# Nanobody variants against an NADPH-dependent FMN reductase-like protein

The target is an NADPH-dependent FMN reductase-like domain-containing protein. Its binding site combines a tryptophan-bearing loop, a histidine on a helix, and a polar patch of arginines and tyrosines.

Target sequence: MDATNQTPSTQLRIGIILGSTRPGRRGDKLASWLLERANSYGGAAYQLIDLADYELGNLDEPNNPSLQNYQHEHTRRWGKLIDSFDGYVFITPEYNHSIPGALKNALDYVYKEWNDKAAGIVCYGGWASGSRAAETLRIILPELQIATVRAQVCVSTHAVFGTGDFVPTASLTTSVELMLAQLLAWAKGMRNVREEKASLVA

Starting nanobody sequence: EVQLVESGGGLVQPGRSLTLSCAASGSISDSDIMGWYRQAPGKQRELVAAIRNGETKYADSVKGRFTISRDNAKNSIYLQMNSLRPEDTALYYCARMFDGEPGSTYWGQGTQVTVSS

Backbone model:
């Protein structure tokens, strides 16, 4: 209804990347809820990107990804999708103190498509609420020239899955809104960076 | 395979105390996350307290009133509930959880705590 009256060509685009692919993952419920909360918050067009849908095998590109001389269609498809966003939300479990191999692999596939974008982190797990995975991700993302906001959402799976169903706490909702506020501000800033760089080349 | 048996529930007046016990039938390790959940009538089951390697965490609603503890020699965990309130009325479950594997929770059958005047 109201969306039909907007001019989407200038609207920010945010990709919400679900970083786990294993059968039985709980991140899909968190991701669906997060997408709904983000849509209700507004300020951007949000798209859920479930890595399980892309079937990226182990990195199989022979050339340095910064050259963008991709040999495979799955790489070009992935790169085009990544390039289309102004920023991301990374949803990651903590596997062995780190991010899932599937998420690292997806990050490794392309380079320039990530550059000068903003990001927020939603980490989840047991005792540490996924915080060690988030710290690992904060080492990786600057190499891709992604500007990661300070606000971070750490989710205790014991707290939100205690009934077997996903039941968000009030503090979870508040932390998501704080992260989204910072993310949208920085995504606008990084869009200006990309536009300035493009004007210098032209 | 670990079985969990809760005991110590009952009817108490507001302001009083109870201690819940949970006996495990098999070996449990200090690195396992052990905890207590509760479910009030018509409400979702909620985490109350958890313990791992001597470190404890509590729900905001019980912090300062409840204390979880572990006795490895007895394969048992306990929940000391002080200053009980009517809103603490619930079925209390002992639980064993694995770090990073939220879907693999072992439950006891629960013990009823009723706080009423």
């Amino acid at each position: 209804m109201d969306a039909t009256n907007q001019t989407p060509s200038t609207q920010l685009r945010i990709g919400i990347i679900l970083g786990s692919t294993r059968p039985g993952r709980r991140g899909d419920k968190l991701a669906s809820w997060l997408l709904e909360r983000a849509n209700s918050y507004g300020g951007a067009a949000y798209q859920l990107i479930d890595l399980a849908d892309y079937e990226l095998g182990n990195l199989d590109e022979p050339n340095n990804p910064s050259l963008q001389n991709y040999q495979h269609e799955h790489t070009r498809r992935w790169g085009k999708l990544i390039d289309s966003f102004d920023g991301y939300v990374f949803i990651t479990p903590e596997y062995n103190h780190s991010i899932p191999g599937a998420l690292k692999n997806a990050l490794d596939y392309v380079y320039k498509e990530w550059n000068d974008k903003a990001a927020g982190i939603v980490c989840y797990g047991g005792w540490a609420s996924g915080s060690r995975a988030a710290e690992t991700l904060r080492i990786i993302l600057p190499e891709l020239q992604i500007a990661t906001v300070r606000a971070q959402v750490c989710v205790s799976t014991h707290a939100v899955f205690g009934t077997g169903d996903f039941v968000p706490t009030a503090s979870l909702t508040t932390s998501v809104e704080l992260m989204l506020a910072q993310l949208l501000a920085w995504a606008k800033g990084m869009r200006n960076v990309r536009e300035e760089k493009a004007s210098l080349v032209a | 395979e670990v079985q969990l048996v809760e005991s110590g529930g009952g009817l108490v007046q507001p302001g009083r105390s109870l201690t819940l016990s949970c006996a495990a039938s098999g070996s449990i390790s200090d690195s396992d996350i052990m905890g207590w959940y509760r479910q009030a009538p018509g409400k979702q089951r909620e985490l109350v307290a958890a313990i791992r390697n001597g470190e404890t965490k509590y729900a905001d609603s019980v912090k300062g009133r409840f204390t979880i503890s572990r006795d490895n020699a007895k394969n048992s965990i306990y929940l000391q509930m002080n200053s009980l309130r009517p809103e603490d009325t619930a079925l209390y479950y002992c639980a064993r959880m694995f770090d990073g594997e939220p879907g693999s929770t072992y439950w006891g059958q629960g013990t009823q705590v009723t706080v009423s005047s």

All structures and binding changes described here are computed, not measured in the lab. Numbering runs sequentially along each chain and follows no antibody scheme.

In the starting model, binder Ile33 in CDR1 and Ala50, Arg52, Glu55 and Lys57 in CDR2 gather around target Trp127. Framework Tyr37 and Leu47 meet target His158, while CDR3 reaches toward target Arg22 and Arg26. Each mutant is built on the running best, initially this starting design.

1. For the binder in complex with the target, changing arginine 52 to lysine and proline 102 to aspartate is predicted to be strongly affinity-enhancing. In CDR2, Lys52 rests against target Trp127 as the arginine does. In CDR3, Pro102 lies against target Arg26 and Thr157, whereas Asp102 forms a salt bridge with target Arg22 and hydrogen-bonds through its backbone to Arg26. Binder Gly100 gains backbone hydrogen bonds to target Gly126 and Thr157, and binder Glu101 bonds to the backbone of target Arg26. An acid suits this basic patch and plausibly explains the gain, although the replacements are not tested separately. Both are carried forward.

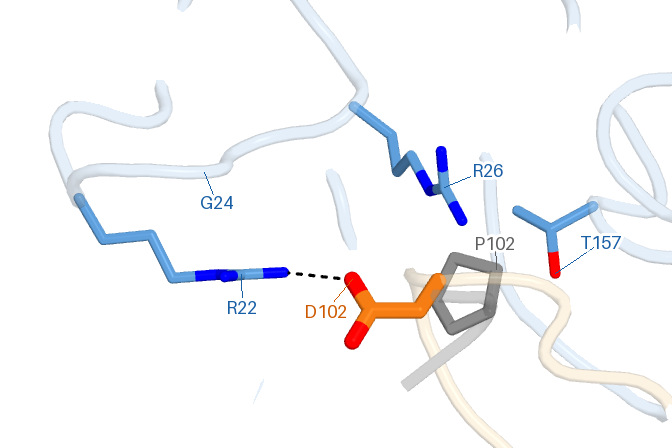
Proline 102 to aspartate, with the old side chain in gray, the new one in orange, and target Arg22, Gly24, Arg26 and Thr157 in blue. Dashes in these pictures mark polar contacts in a single prediction; the text goes by what most predictions agree on, which may be fewer bonds.

2. Applied to the running best, changing isoleucine 33 to tyrosine and methionine 97 to isoleucine strongly disfavors predicted binding. Beforehand, Ile33 in CDR1 touches target Trp127, and Met97 in CDR3 touches target His158. The mutant cannot be placed reliably, so its contacts are unknown. A bulky ring or a branched side chain may fit poorly beside these aromatic residues.

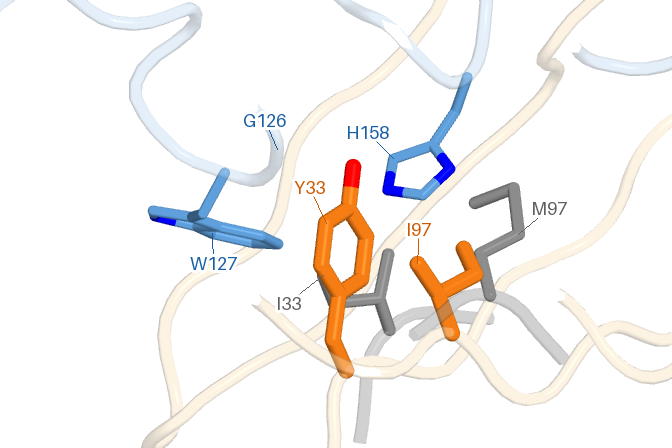
Isoleucine 33 to tyrosine and methionine 97 to isoleucine, with target Gly126, Trp127 and His158.

3. With glutamate 101 to glutamine and aspartate 102 to glutamine, the modelled interaction loses strength against the running best. The original CDR3 acids pair with target Arg22, and Glu101 also hydrogen-bonds to target Tyr95 and Tyr124. Gln101 merely leans on Tyr95, Gln102 finds no lasting contact, and binder Gly100 loses its backbone bonds to the target. Glutamine is close to glutamate in shape, which suggests that charge matters here.

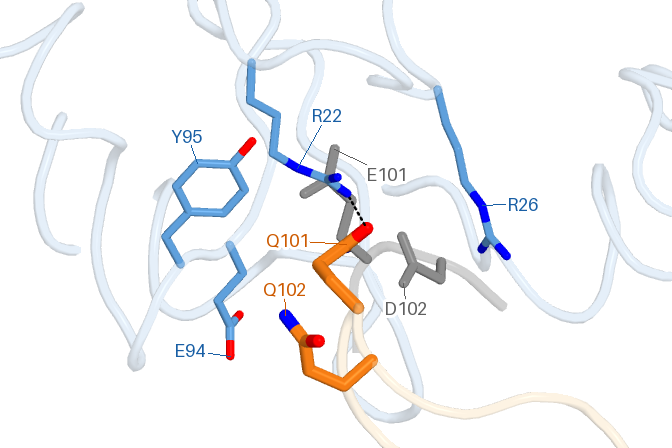
Glutamate 101 and aspartate 102 each to glutamine, with the old binder overlaid on the new pose beside target Arg22, Arg26 and Tyr95.

4. In silico, the affinity of the mutant with isoleucine 51 to glutamate and aspartate 99 to glutamate declines relative to the running best. CDR2 position 51 only grazes target Trp127 with either residue, and Glu99 in CDR3 keeps the aspartate's hydrogen bond to the Trp127 backbone. Binder Glu101 gains contact with target Arg25, but binder Gly100 loses its bonds to target Gly126 and Thr157. The longer acid may displace the loop, or a charge at position 51 may disturb the nanobody's own packing.

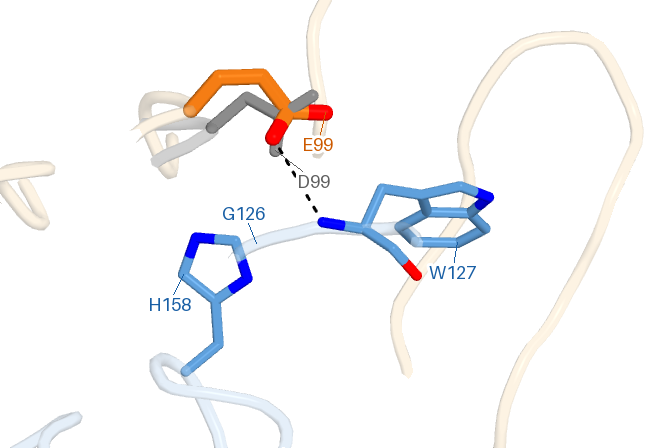
Aspartate 99 to glutamate, with target Gly126, Trp127 and His158.

5. According to the prediction, the mutant with lysine 57 to tyrosine and methionine 97 to threonine binds the target far worse than the running best. Lys57 in CDR2 normally lies along target Trp127 and hydrogen-bonds to its backbone, while binder Met97 meets target His158. No dependable arrangement emerges for the mutant. The long, flexible originals may reach these partners in ways that a stiff ring or a short threonine cannot.

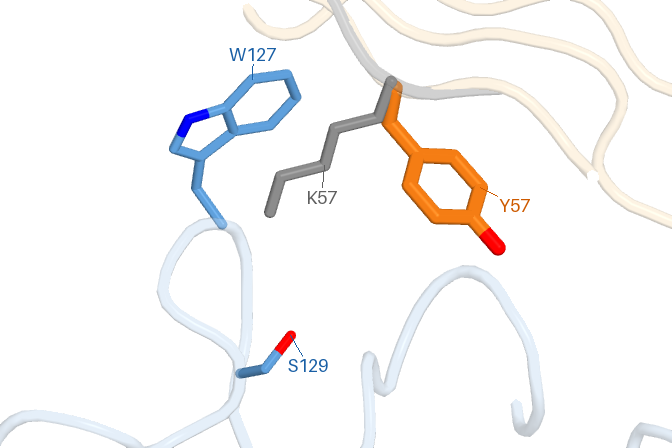
Lysine 57 to tyrosine, overlaid on the earlier design's pose beside target Trp127 and Ser129.

6. For the binder in complex with the target, changing lysine 57 to histidine and aspartate 99 to methionine is predicted to be sharply affinity-reducing. Both original residues hydrogen-bond to the backbone of target Trp127. The mutant's position on the target is uncertain, but histidine lacks lysine's reach and methionine lacks aspartate's polar end, so a weaker hold on that backbone is a reasonable inference.

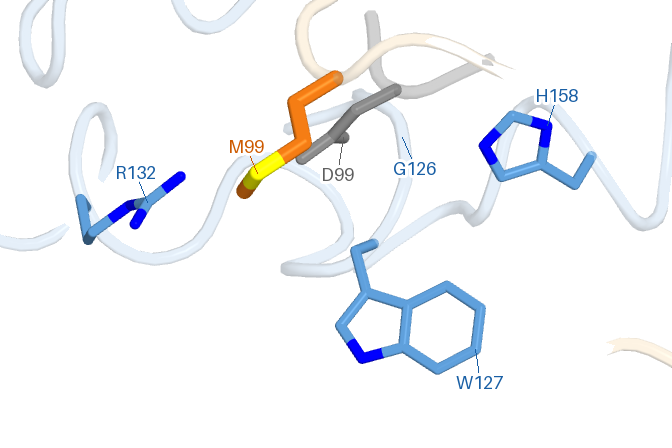
Aspartate 99 to methionine, with target Gly126, Trp127, Arg132 and His158.

7. Applied to the running best, changing alanine 50 to proline and serine 104 to proline favors predicted binding. Pro50 in CDR2 sits against target Trp127, as alanine does. In CDR3, Ser104 hardly reaches target His158, whereas Pro104 nestles against His158 and Phe161. Binder Ile33 adds contact with target His158 and binder Glu101 with target Arg25, although binder Gly100 loses its bond to target Gly126. Proline offers a nonpolar surface to aromatic rings and restricts the backbone, either of which could help. Both replacements join the running best.

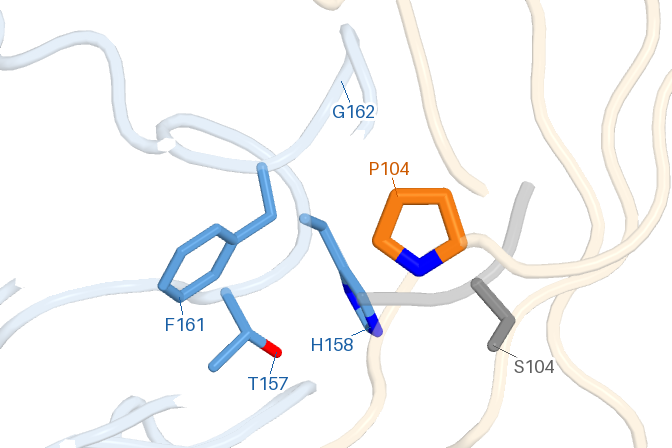
Serine 104 to proline, with target Thr157, His158, Phe161 and Gly162.

8. With glycine 100 to aspartate and aspartate 102 to alanine, the modelled interaction loses much strength against the running best. Binder position 100 trades its backbone bond to target Thr157 for a salt bridge with target Arg22. Ala102 only brushes target Arg22 and Gly24, and binder Glu101 also loses its salt bridge. Binder Pro104 leaves target His158 and Phe161. The net charge of CDR3 is unchanged, so the placement of the acid, or glycine's flexibility, appears to matter.

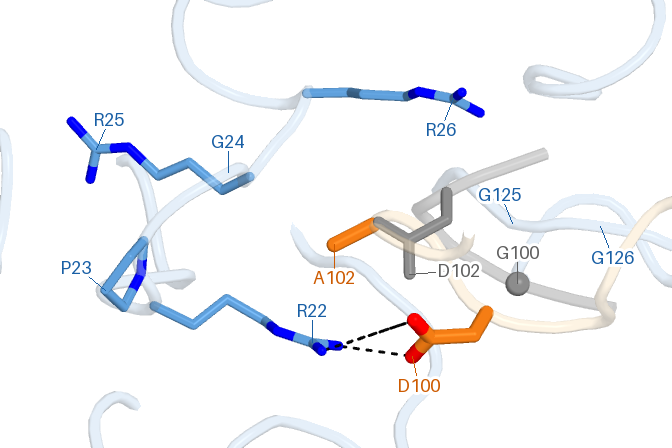
Glycine 100 to aspartate and aspartate 102 to alanine, with target Arg22, Gly24, Arg26 and Gly126.

9. In silico, the affinity of the mutant with proline 50 to alanine and aspartate 102 to valine falls below that of the running best. Ala50 still contacts target Trp127. Val102 touches target Arg22 but cannot pair with its charge, and binder Pro104 comes away from target His158 and Phe161. New contacts from framework Arg45 to target Thr163, and from the binder's Glu101 backbone to target Arg26, apparently do not compensate.

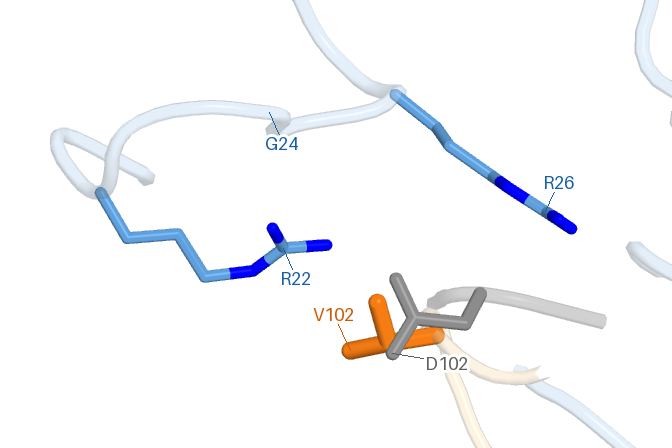
Aspartate 102 to valine, with target Arg22, Gly24 and Arg26.

10. According to the prediction, the mutant with glutamate 55 to tyrosine and lysine 57 to glutamate binds far worse than the running best. In CDR2, Tyr55 lies against target Trp127 without the glutamate's hydrogen bond. Glu57 scarcely meets Trp127, giving up the lysine's packing and its bond to the backbone. These losses probably outweigh the restored bond between binder Gly100 and target Gly126 and the added packing of binder Glu101 against target Arg22.

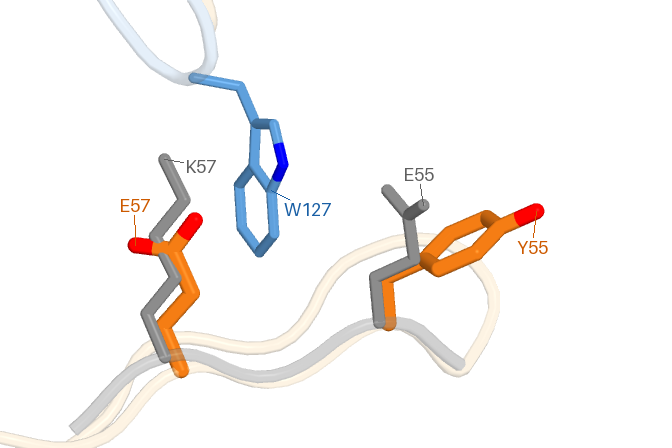
Glutamate 55 to tyrosine and lysine 57 to glutamate, with target Trp127.

11. For the binder in complex with the target, changing isoleucine 33 to glutamine and glutamate 55 to aspartate is computed to be strongly affinity-reducing. In the running best, Ile33 touches target Trp127 and His158, and Glu55 hydrogen-bonds to Trp127. The mutant yields no trustworthy complex to inspect. Glutamine may be too polar for its place between the rings, and aspartate may be too short to keep the bond.

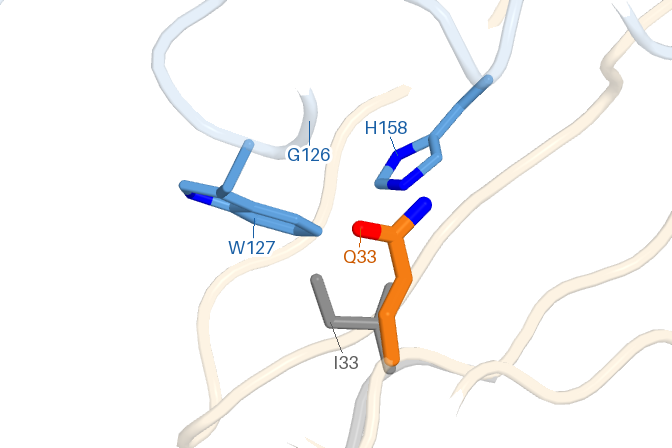
Isoleucine 33 to glutamine, overlaid on the earlier design's pose beside target Gly126, Trp127 and His158.

12. Applied to the running best, changing proline 50 to alanine and isoleucine 51 to valine disfavors predicted binding. Before and after, CDR2 position 50 rests on target Trp127 and position 51 only skims it, so the contacts do not explain the decline. The result fits a contribution from Pro50, but the valine could equally be responsible.

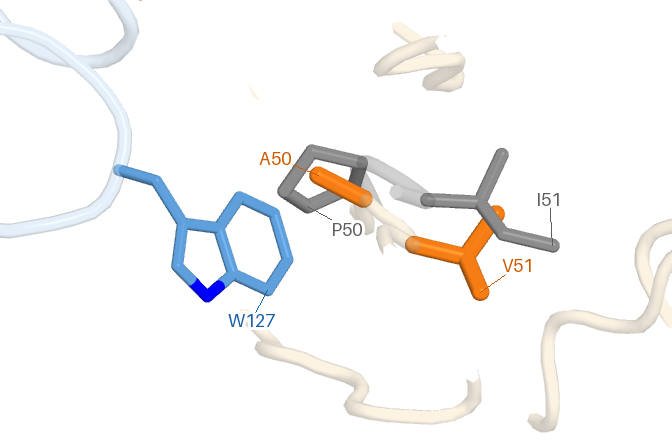
Proline 50 to alanine and isoleucine 51 to valine, with target Trp127.

13. With isoleucine 51 to leucine and glycine 100 to valine, the modelled interaction is far weaker than that of the running best. Binder Ile51 has little contact with the target, while Gly100 bonds through its backbone to target Thr157. How the mutant would sit is unresolved. A branched valine may crowd the target or prevent a CDR3 turn that glycine allows, though an effect of Leu51 cannot be excluded.

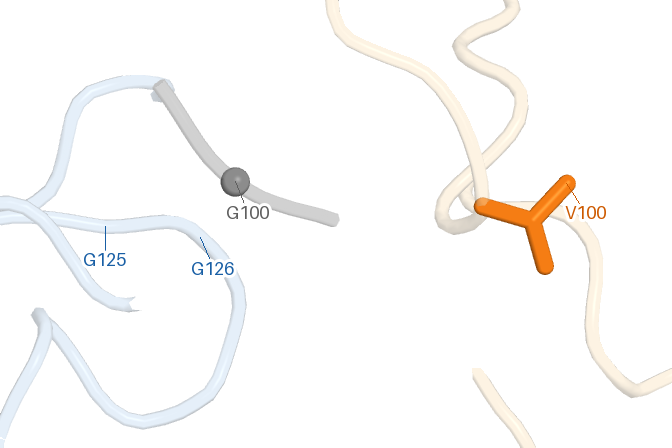
Glycine 100 to valine, overlaid on the earlier design's pose beside target Gly125 and Gly126.

14. In silico, the affinity of the mutant with lysine 52 to phenylalanine and aspartate 99 to methionine declines steeply relative to the running best. Originally, binder Lys52 lies against target Trp127 and binder Asp99 bonds to its backbone. The mutant has no reliable placement. Met99 also appears in mutant 6 with a similar outcome, which points to the lost aspartate without isolating it.

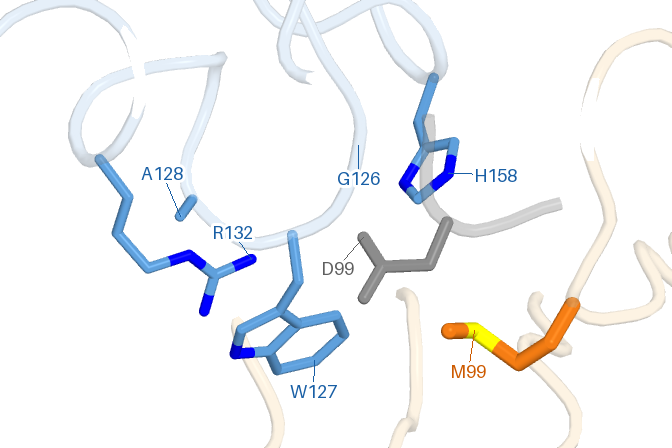
Aspartate 99 to methionine, overlaid on the earlier design's pose beside target Trp127, Ala128, Arg132 and His158.

15. According to the prediction, the mutant with glutamate 101 to tyrosine and aspartate 102 to glutamine binds much worse than the running best. Binder Glu101 pairs with target Arg22 and hydrogen-bonds to target Ser20, Tyr95, Tyr124 and the Arg26 backbone. Tyr101 simply rests against Arg22 and Tyr95, and Gln102 replaces a salt bridge with a glancing contact. The binder shifts: its Arg45 meets target Thr163, but its Gly100 loses the bond to target Thr157 and its Pro104 leaves target His158 and Phe161. A large neutral ring seems ill suited to this polar patch.

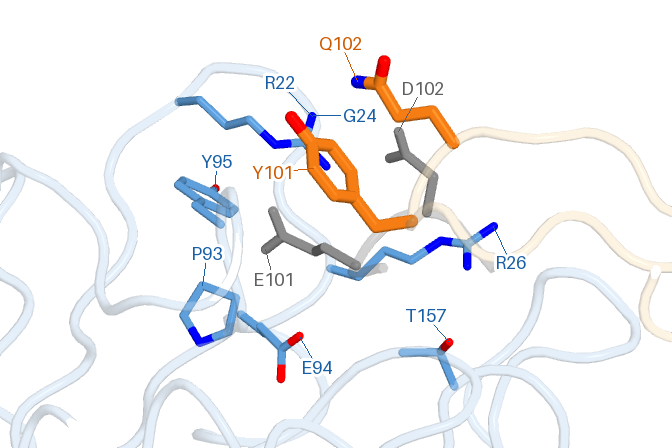
Glutamate 101 to tyrosine and aspartate 102 to glutamine, with target Arg22, Arg26, Tyr95 and Thr157.

The best design overall is mutant 7, which carries alanine 50 to proline, arginine 52 to lysine, proline 102 to aspartate and serine 104 to proline. It is predicted to bind far better than the start, with moderate confidence in the modelled interface.

Final sequence: EVQLVESGGGLVQPGRSLTLSCAASGSISDSDIMGWYRQAPGKQRELVAPIKNGETKYADSVKGRFTISRDNAKNSIYLQMNSLRPEDTALYYCARMFDGEDGPTYWGQGTQVTVSS

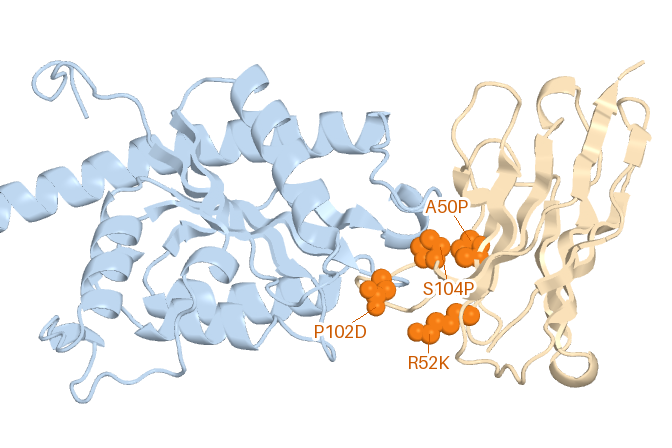
The whole final complex, with the target in pale blue, the binder in pale orange and the side chains that differ from the start as orange spheres.

Because the replacements come in pairs, preferences at single positions are inferences. Facing target Arg22 and the nearby tyrosines, the predictions favor an acidic CDR3, with Glu101 and Asp102 following a flexible Gly100. Around target Trp127, they favor nonpolar packing from binder Ile33 and Pro50, a long side chain such as Lys52, and hydrogen bonds from Glu55, Lys57 and Asp99. At target His158, they favor binder Met97 and Pro104, alongside the unvaried framework residues Tyr37 and Leu47. They disfavor neutralizing or relocating the CDR3 acids, adding a side chain at position 100, replacing Ile51, and changing the reach or polarity of the residues that hydrogen-bond to target Trp127.